# Mutating a nanobody against a HicB-like antitoxin domain

The target is a HicB-like antitoxin domain-containing protein from the Patescibacteria group.

Target sequence: MKRNVSLPVFIIKEQNYFVAYTPALDFAATGDSVESAKKSFSEAVNIFLDEIEEKGTLEEVLQEFGWQKINNTLKPPEVVSQTKETIKIPSFV

The starting binder, a nanobody: QVQLQESGGGLVQAGGSLRLSCAASGSDLSSDTMTWYRQAPGKQREWVATMFGDVVLNYASSVEGRFTLSRDNAKNTVYLQMNSLKPEDTAVYYCNLRQGKTNYWGQGTQVTVSS

The two are predicted to dock like this:
């Protein structure tokens, strides 16, 4: 039986499409709507997690992304803040 | 070092078919997200379809039922079969590989659909 885990997911609009991204796995999926991006994201993440479990590398891979084993349970890294910061970038012209 | 090379574009009459290829080197495609995008002149880039490993995740609604993703693991290549082509499908088609934080892009292949 699999456990439910909540991941921070950001929906980013790029051009005319949407990207669902989680920093917890550095993983993204794309769609032509917010809902289709989220659906693709969920399916792809499950495939990815199933693959690394089958290879026997689940804990190693997740710990490389900053997951921690606490009370015999893998916990994802926590997003503690989201801010907007002003930066200077080079001109496009 | 990952490199992507698209091929298979060209000029085709409306209602026709083309098969695009995206060949990868420097990476095994089995654990990566592979996406086709397209961009028509003067328009923003549009998402077309995505697969992960051997599994097709989704198609853009504008192409669903007409385009089919597949892959050949022996050739490390993803294909986009495009059927029932319309003038609106005219664009440069790009393949994209996402590995963790990094996106790799091919140089694009032109598809032109005449009426």
């Amino acid at each position: 039986m699999k456990r439910n885990v909540s991941l921070p997911v950001f929906i980013i609009k790029e051009q005319n499409y949407f990207v669902a991204y989680t920093p917890a796995l550095d993983f993204a999926a794309t769609g032509d709507s917010v809902e289709s991006a989220k659906k693709s994201f969920s399916e792809a993440v499950n495939i990815f997690l199933d693959e690394i479990e089958e290879k026997g590398t689940l804990e190693e891979v997740l710990q490389e992304f900053g997951w921690q084993k606490i009370n015999n349970t893998l916990k994802p890294p926590e997003v503690v803040s989201q801010t907007k910061e002003t930066i200077k970038i080079p001109s496009f012209v | 070092q990952v490199q992507l090379q698209e091929s298979g574009g060209g000029l085709v009459q409306a209602g026709g078919s083309l098969r695009l290829s995206c060949a990868a080197s420097g990476s095994d495609l089995s654990s990566d997200t592979m996406t086709w995008y397209r961009q028509a002149p003067g328009k923003q880039r549009e998402w077309v379809a995505t697969m992960f490993g051997d599994v097709v995740l989704n198609y853009a609604s504008s192409v669903e039922g007409r385009f089919t993703l597949s892959r050949d693991n022996a050739k490390n290549t993803v294909y986009l079969q495009m059927n029932s082509l319309k003038p609106e499908d005219t664009a440069v088609y790009y393949c994209n590989l996402r590995q963790g934080k990094t996106n790799y892009w091919g140089q694009g292949t032109q598809v032109t659909v005449s009426s």

Numbering runs sequentially along each chain, without an antibody scheme. All structures and outcomes here come from computation, and no affinity has been measured.

The site spans target strands, loops and a neighboring helix. At the start, the binder's framework lies against target Gln15 to Tyr17 and Thr30 to Asp32. CDR2 covers a largely hydrophobic patch formed by target Phe27, Ala44, Ile47 and Phe48, while CDR3 reaches target Asp26 and Ala28. Each trial mutates the best design so far and is compared with it.

## Trial 1: Position 58

With leucine in place of Asn58 in CDR2, the binder is predicted to hold the target less firmly. The asparagine only grazes target Ser36 and Ser40, and the variant has no reliable pose to inspect. Leucine cannot hydrogen-bond to serine hydroxyls, so it may suit this polar spot poorly. Asn58 stays.

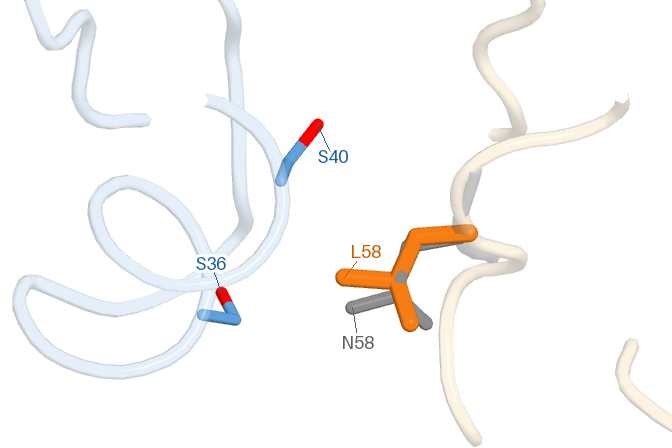
Leucine in place of Asn58 near target Ser36 and Ser40, with the old side chain gray, the new one orange and target residues blue. These views use one predicted model apiece and draw its polar contacts as dashes; only those that persist from model to model count as bonds in the text.

## Trial 2: Positions 52 and 57

For tyrosine in place of Phe52 and lysine in place of Leu57, both in CDR2, predicted binding is lower. Phe52 sits among target Phe27, Ala44, Ile47 and Phe48, and Leu57 rests against target Glu43 and Ala44. The variant cannot be placed confidently. Burying a hydroxyl or a charge here could be costly, though either mutation might be responsible. Neither is kept.

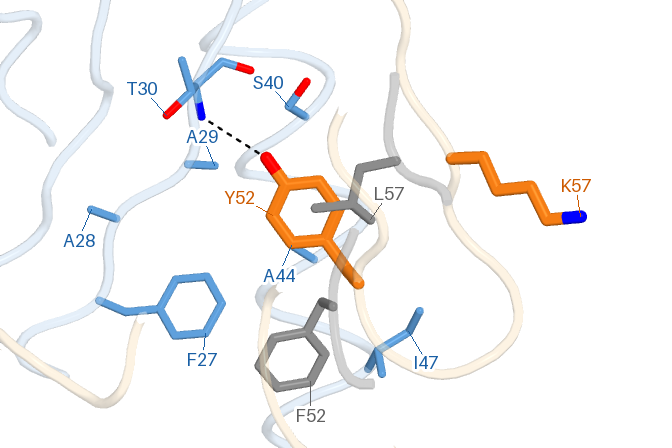
Tyrosine in place of Phe52 and lysine in place of Leu57, with target residues including Phe27, Ala44 and Ile47.

## Trial 3: Positions 30 and 57

The variant with aspartate in place of Ser30 in CDR1 and isoleucine in place of Leu57 is predicted to bind more tightly than the best design so far. Asp30, like the serine, only brushes target Glu51. Ile57 keeps the contact with target Ala44 and trades Glu43 for Ser40, while binder Arg45 gains a backbone-to-backbone hydrogen bond with target Asn16. Isoleucine may fit the helix better, but the mutations cannot be credited separately. Both carry forward.

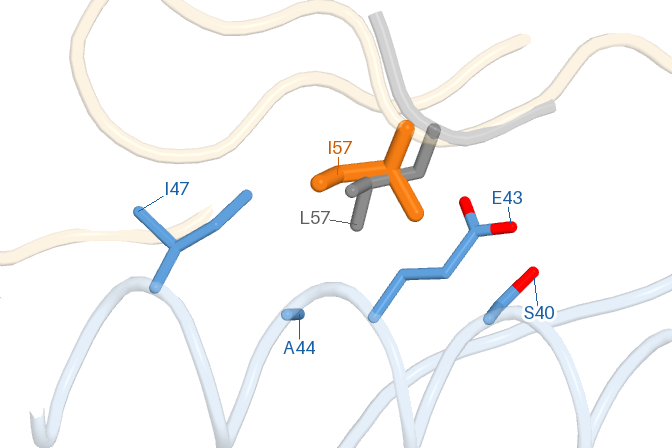
Isoleucine in place of Leu57 beside target Ser40, Glu43, Ala44 and Ile47.

## Trial 4: Positions 33 and 50

With isoleucine in place of Thr33 in CDR1 and proline in place of Thr50 in CDR2, the modelled binder holds the target less firmly. The threonines lightly touch target Ala28 and Thr30, respectively, and no dependable pose emerges without them. Proline removes a backbone hydrogen-bond donor and could distort the binder's strand, so this says little about isoleucine alone. Both are dropped.

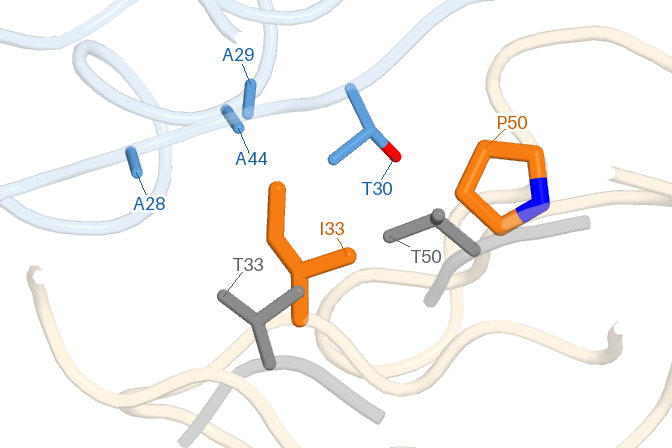
Isoleucine in place of Thr33 and proline in place of Thr50 near target Ala28, Ala29 and Thr30.

## Trial 5: Positions 33 and 98

For serine in place of Thr33 and phenylalanine in place of Arg98 in CDR3, computed binding is far lower. In the best design so far, Arg98 lies against target Ala28 and forms a salt bridge with target Glu14, which phenylalanine cannot do. That is a plausible cause, but the pose is uncertain and the serine may contribute. Neither is kept.

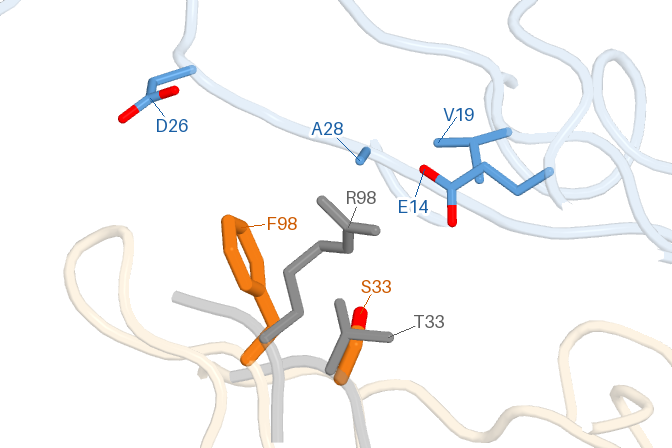
Phenylalanine in place of Arg98 and serine in place of Thr33, with target Glu14, Val19, Asp26 and Ala28.

## Trial 6: Positions 30 and 57

The variant with leucine in place of Asp30 and threonine in place of Ile57 is expected to bind less tightly than the best design so far. Asp30 hardly meets the target, whereas Ile57 rests on target Ser40 and Ala44. Smaller, more polar threonine may cover that surface less well, though there is no trustworthy pose to check. Both are dropped.

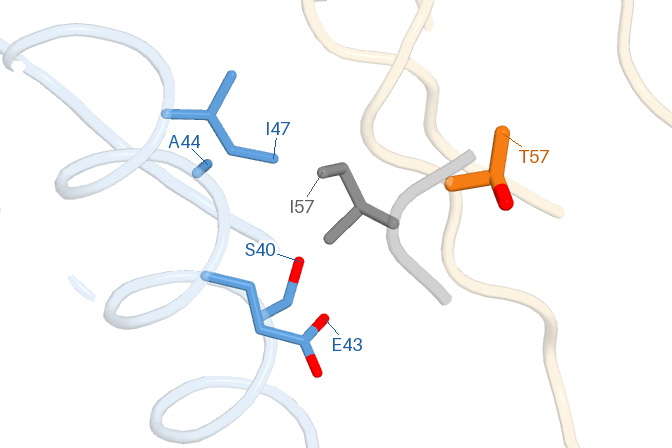
Threonine in place of Ile57 near target Ser40, Glu43, Ala44 and Ile47.

## Trial 7: Positions 33 and 100

With asparagine in place of Thr33 and arginine in place of Gly100 in CDR3, the predicted hold is weaker. Both original residues make only glancing contact. Asn33 now hydrogen-bonds to the backbone of target Ala28, and Arg100 contacts target Asp26 and Phe65 and forms a salt bridge with Glu64. However, binder Arg45 loses its backbone bond to target Asn16, so the local gains may come at the framework's expense. Neither is kept.

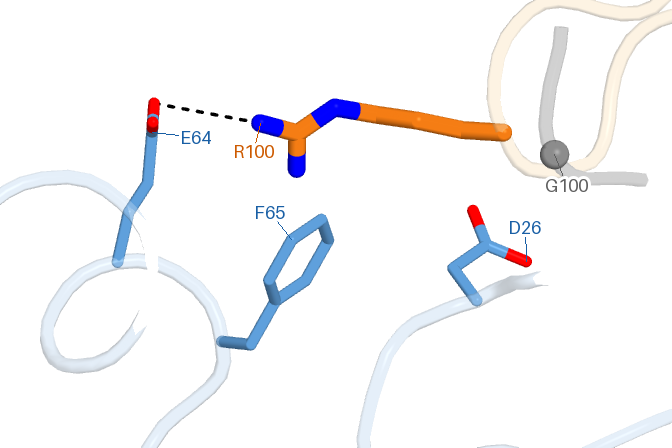
Arginine in place of Gly100 with target Asp26, Glu64 and Phe65.

## Trial 8: Position 33

For methionine in place of Thr33, predicted binding is far higher. Threonine only skims target Ala28, but methionine settles against target Phe27 and Ala29. Its long, flexible, nonpolar side chain probably reaches hydrophobic surface that threonine leaves uncovered. As the only mutation, it earns the credit and carries forward.

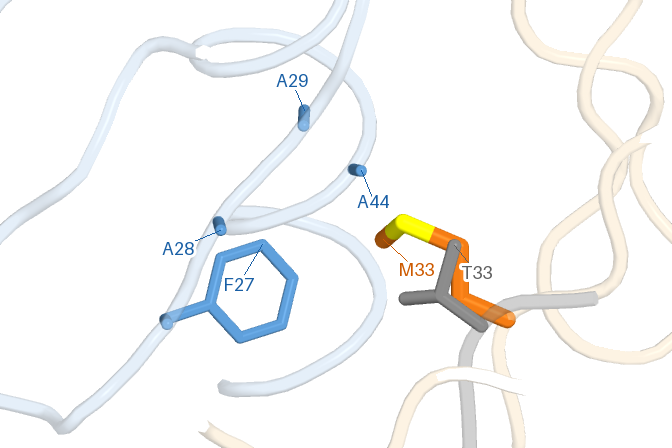
Methionine in place of Thr33 beside target Phe27, Ala28, Ala29 and Ala44.

## Trial 9: Positions 33 and 100

The variant with phenylalanine in place of Met33 and arginine in place of Gly100 is predicted to bind far less tightly than the best design so far. Phe33 keeps target Phe27 and exchanges Ala29 for Ala28 and Ala44, while Arg100 again reaches target Glu64 and Phe65. Binder Arg45 loses its bond to target Asn16 and all contact with Tyr17. Either bulky newcomer might shift the binder and loosen the framework. Both are dropped.

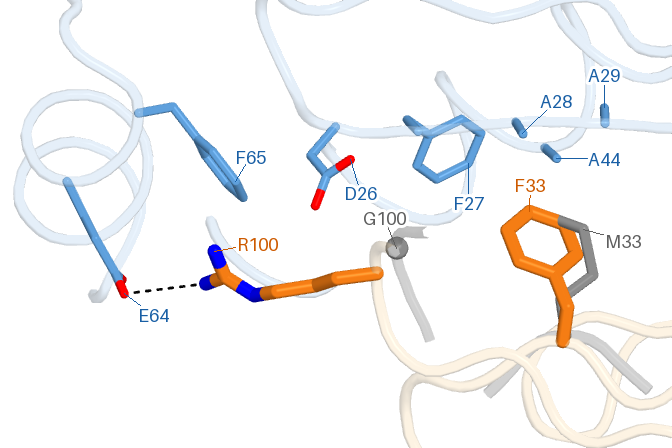
Phenylalanine in place of Met33 and arginine in place of Gly100, with target residues including Phe27, Ala28, Glu64 and Phe65.

## Trial 10: Position 53

With serine in place of Gly53 in CDR2, the binder is expected to hold the target less firmly. Glycine has no lasting contact, whereas serine hydrogen-bonds to target Glu51. Binder Trp47 and Thr50 also gain hydrogen bonds to target Thr30, but Arg45 again lets go of target Asn16 and Tyr17. The new bonds apparently do not repay that loss. Gly53 stays.

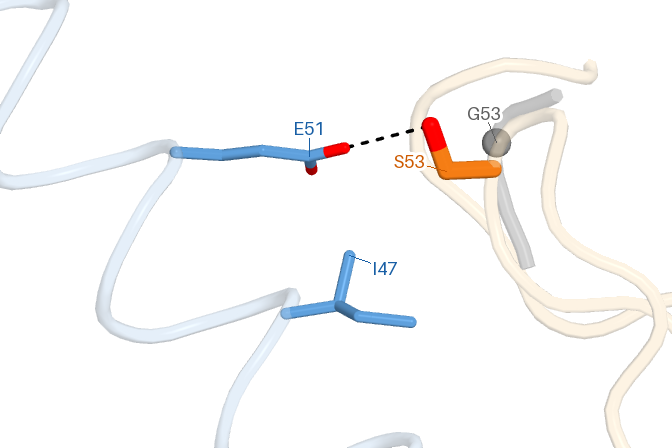
Serine in place of Gly53 near target Ile47 and Glu51.

## Trial 11: Positions 56 and 57

For leucine in place of Val56 and valine in place of Ile57, both in CDR2, modelled binding is lower. Position 56, previously without a stable contact, now meets target Glu43, Ala44 and Ile47. Position 57 leaves target Ser40 and Ala44, and binder Asn58 loses a hydrogen bond to target Ser36. Moving the bulk along the loop may unseat it from the helix. Neither is kept.

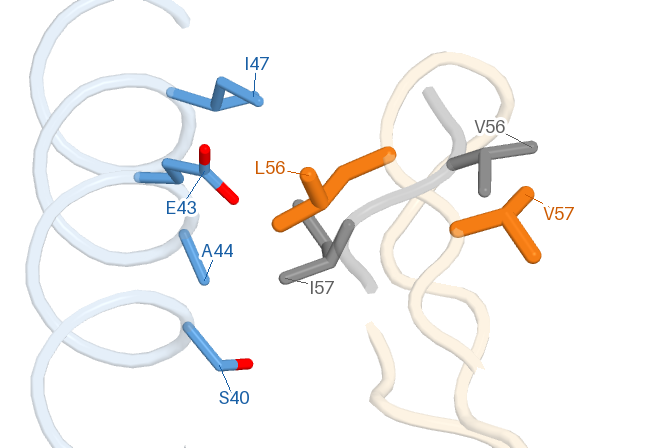
Leucine in place of Val56 and valine in place of Ile57 along target Ser40, Glu43, Ala44 and Ile47.

## Trial 12: Positions 98 and 100

The variant with tryptophan in place of Arg98 and valine in place of Gly100 has a far weaker computed affinity than the best design so far. Position 98 moves from target Ala28 to Phe27 and Phe48, and position 100 from a light touch on Asp26 to Phe48 and Phe65. Binder Lys101 leaves target Tyr21 for Glu64 and Phe65, and Met33 loses target Ala29. CDR3 seems to rearrange unfavorably despite its new hydrophobic contacts. Both are dropped.

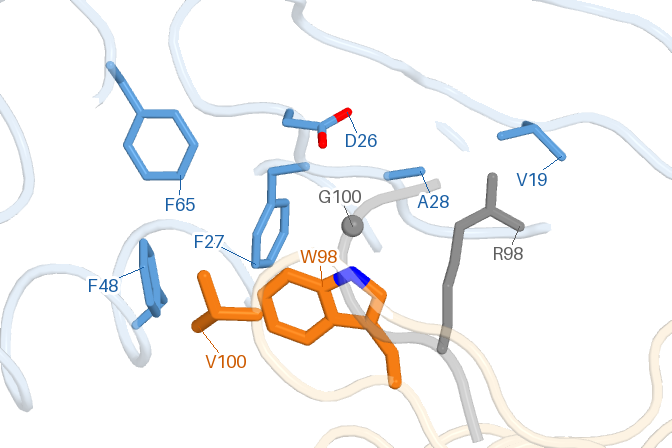
Tryptophan in place of Arg98 and valine in place of Gly100, with target residues including Phe27, Phe48 and Phe65.

## Trial 13: Positions 31 and 99

With isoleucine in place of Ser31 in CDR1 and aspartate in place of Gln99 in CDR3, the binder is predicted to hold the target more firmly. Position 31 shifts from grazing target Glu51 and Lys55 to grazing Ile47, and position 99 stays out of regular contact. Binder Asp30 gains a salt bridge with target Lys55 and Phe52 gains contact with target Ala44, although Met33 loses target Ala29. The benefit looks indirect and cannot be assigned to either mutation. Both carry forward.

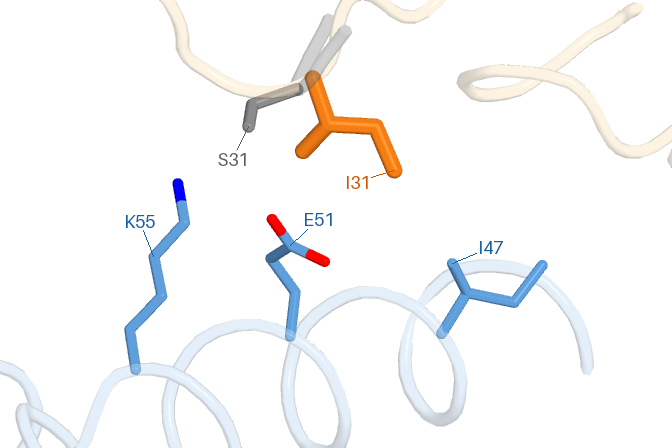
Isoleucine in place of Ser31 near target Ile47, Glu51 and Lys55.

## Trial 14: Positions 32 and 98

For asparagine in place of the binder's Asp32 in CDR1 and lysine in place of Arg98, expected binding is far lower. Position 32 has no persistent contact either way. Lysine keeps the positive charge but loses both the salt bridge to target Glu14 and the contact with Ala28. Arginine's reach and flat guanidinium group may matter, though Asn32 could also disturb its loop. Neither is kept.

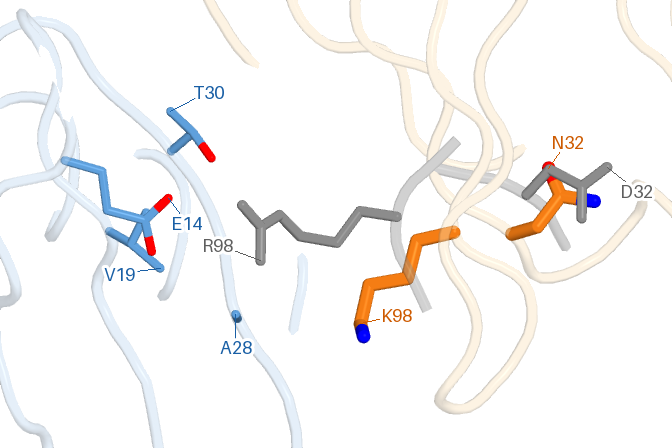
Lysine in place of Arg98 and asparagine in place of binder Asp32, with target Glu14, Val19, Ala28 and Thr30.

## Trial 15: Positions 55 and 102

The variant with threonine in place of Val55 in CDR2 and glutamine in place of Thr102 in CDR3 is predicted to bind far less tightly than the best design so far. Thr55 still meets target Ile47, now bringing a hydroxyl to a nonpolar partner, and position 102 remains out of steady contact. Binder Arg98 loses its salt bridge to target Glu14, and Asp30 fits less closely against target Lys55. The local contacts do not explain so large a fall. Both are dropped.

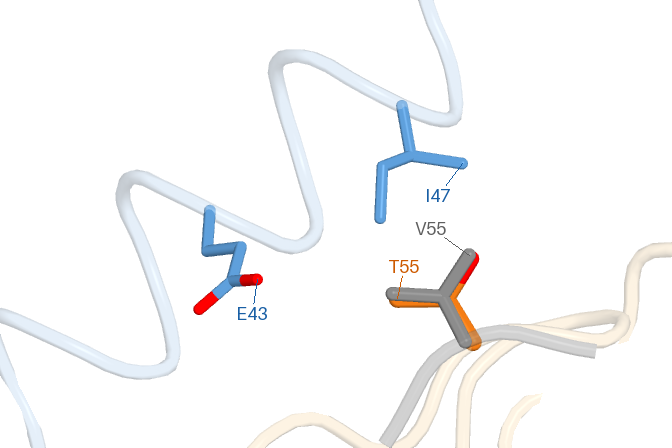
Threonine in place of Val55 beside target Glu43 and Ile47.

## Trial 16: Positions 31 and 57

With tyrosine in place of Ile31 and arginine in place of Ile57, the modelled hold is far weaker. Tyr31 goes beyond isoleucine's light touch, lying against target Glu51 and Lys55 and hydrogen-bonding to Glu51, but binder Asp30 loses its salt bridge to Lys55. Arg57 gives up target Ser40, Glu43 and Ala44, and binder Arg45 loses its bond to target Asn16. Tyrosine may displace Asp30, while arginine may suit the helix surface poorly. Neither is kept.

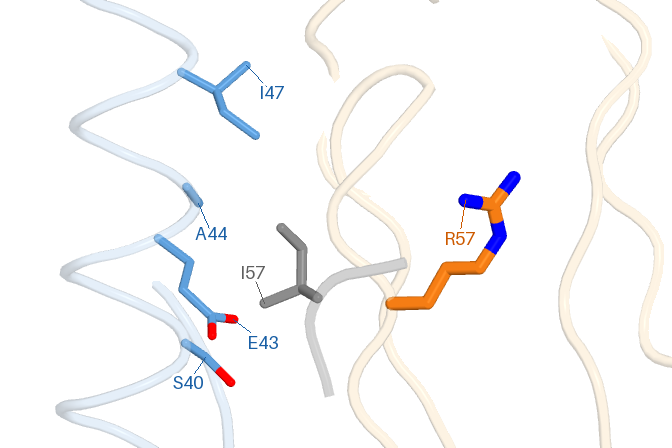
Arginine in place of Ile57 near target Ser40, Glu43, Ala44 and Ile47.

## Trial 17: Position 56

For proline in place of Val56, predicted binding is far lower. Valine's faint contact with target Glu43 disappears. Binder Ile57 and Asn58 form new hydrogen bonds to target Lys39 and the Ser36 backbone, respectively, while Asp30 loses target Lys55. Proline's constrained backbone probably reshapes CDR2, with effects reaching CDR1. Val56 stays.

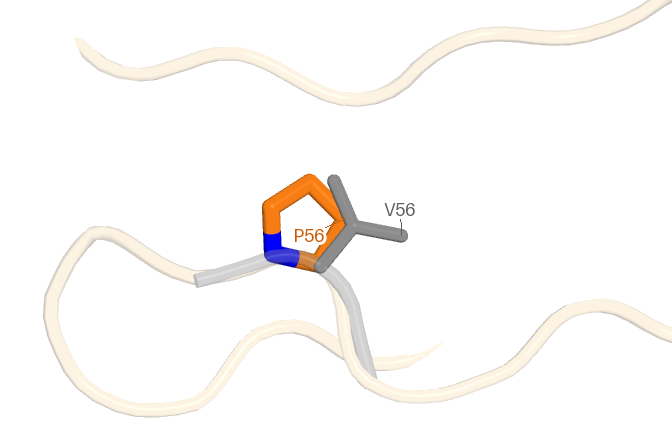
Proline in place of Val56, with no target residue near enough to be drawn.

## The final design

The best design overall comes from trial 13 and carries Asp30, Ile31, Met33, Ile57 and Asp99. Its interface is modelled with confidence, and its predicted binding is far stronger than the starting nanobody's.

Final sequence: QVQLQESGGGLVQAGGSLRLSCAASGSDLDIDMMTWYRQAPGKQREWVATMFGDVVINYASSVEGRFTLSRDNAKNTVYLQMNSLKPEDTAVYYCNLRDGKTNYWGQGTQVTVSS

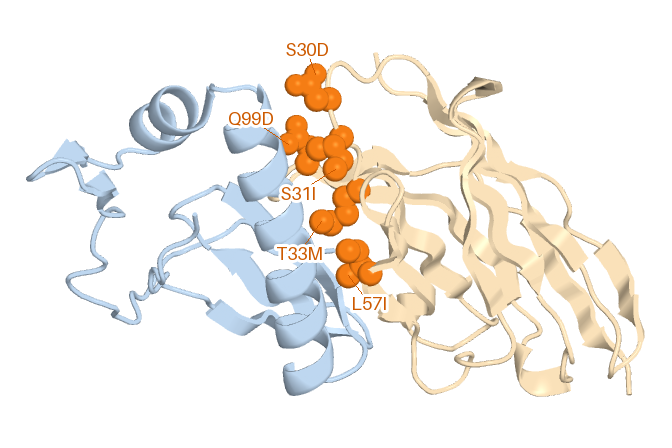
The final complex, with the target pale blue, the binder pale orange and side chains that differ from the start as orange spheres.

## What this target wants from a binder

The predictions favor nonpolar side chains over the target's hydrophobic patch. Binder Met33 against target Phe27 is the only gain traced to a single mutation. Beside it, Phe52 covers target Phe27, Ala44, Ile47 and Phe48, Val55 meets Ile47, and Ile57 lies along Ser40, Glu43 and Ala44.

Around this patch, they favor matched polar partners: binder Arg98 with target Glu14, Asp30 with Lys55, and Asn58 with Ser36 and Ser40. The framework carries much of the rest. Binder Tyr37 and Trp47 lay aromatic rings against target Tyr17, Ser61 hydrogen-bonds to target Asp32, and Arg45 grips target Gln15 to Tyr17.

The predictions argue against proline at binder position 56, leucine at 58 and serine at 53. On the weaker evidence of paired mutations, they also disfavor replacing Arg98, enlarging Gly100, or putting polar side chains at 52, 55 or 57. Above all, they favor adding contacts without disturbing existing ones, since several variants that gain a hydrogen bond or salt bridge also loosen Arg45 and are predicted to bind more weakly.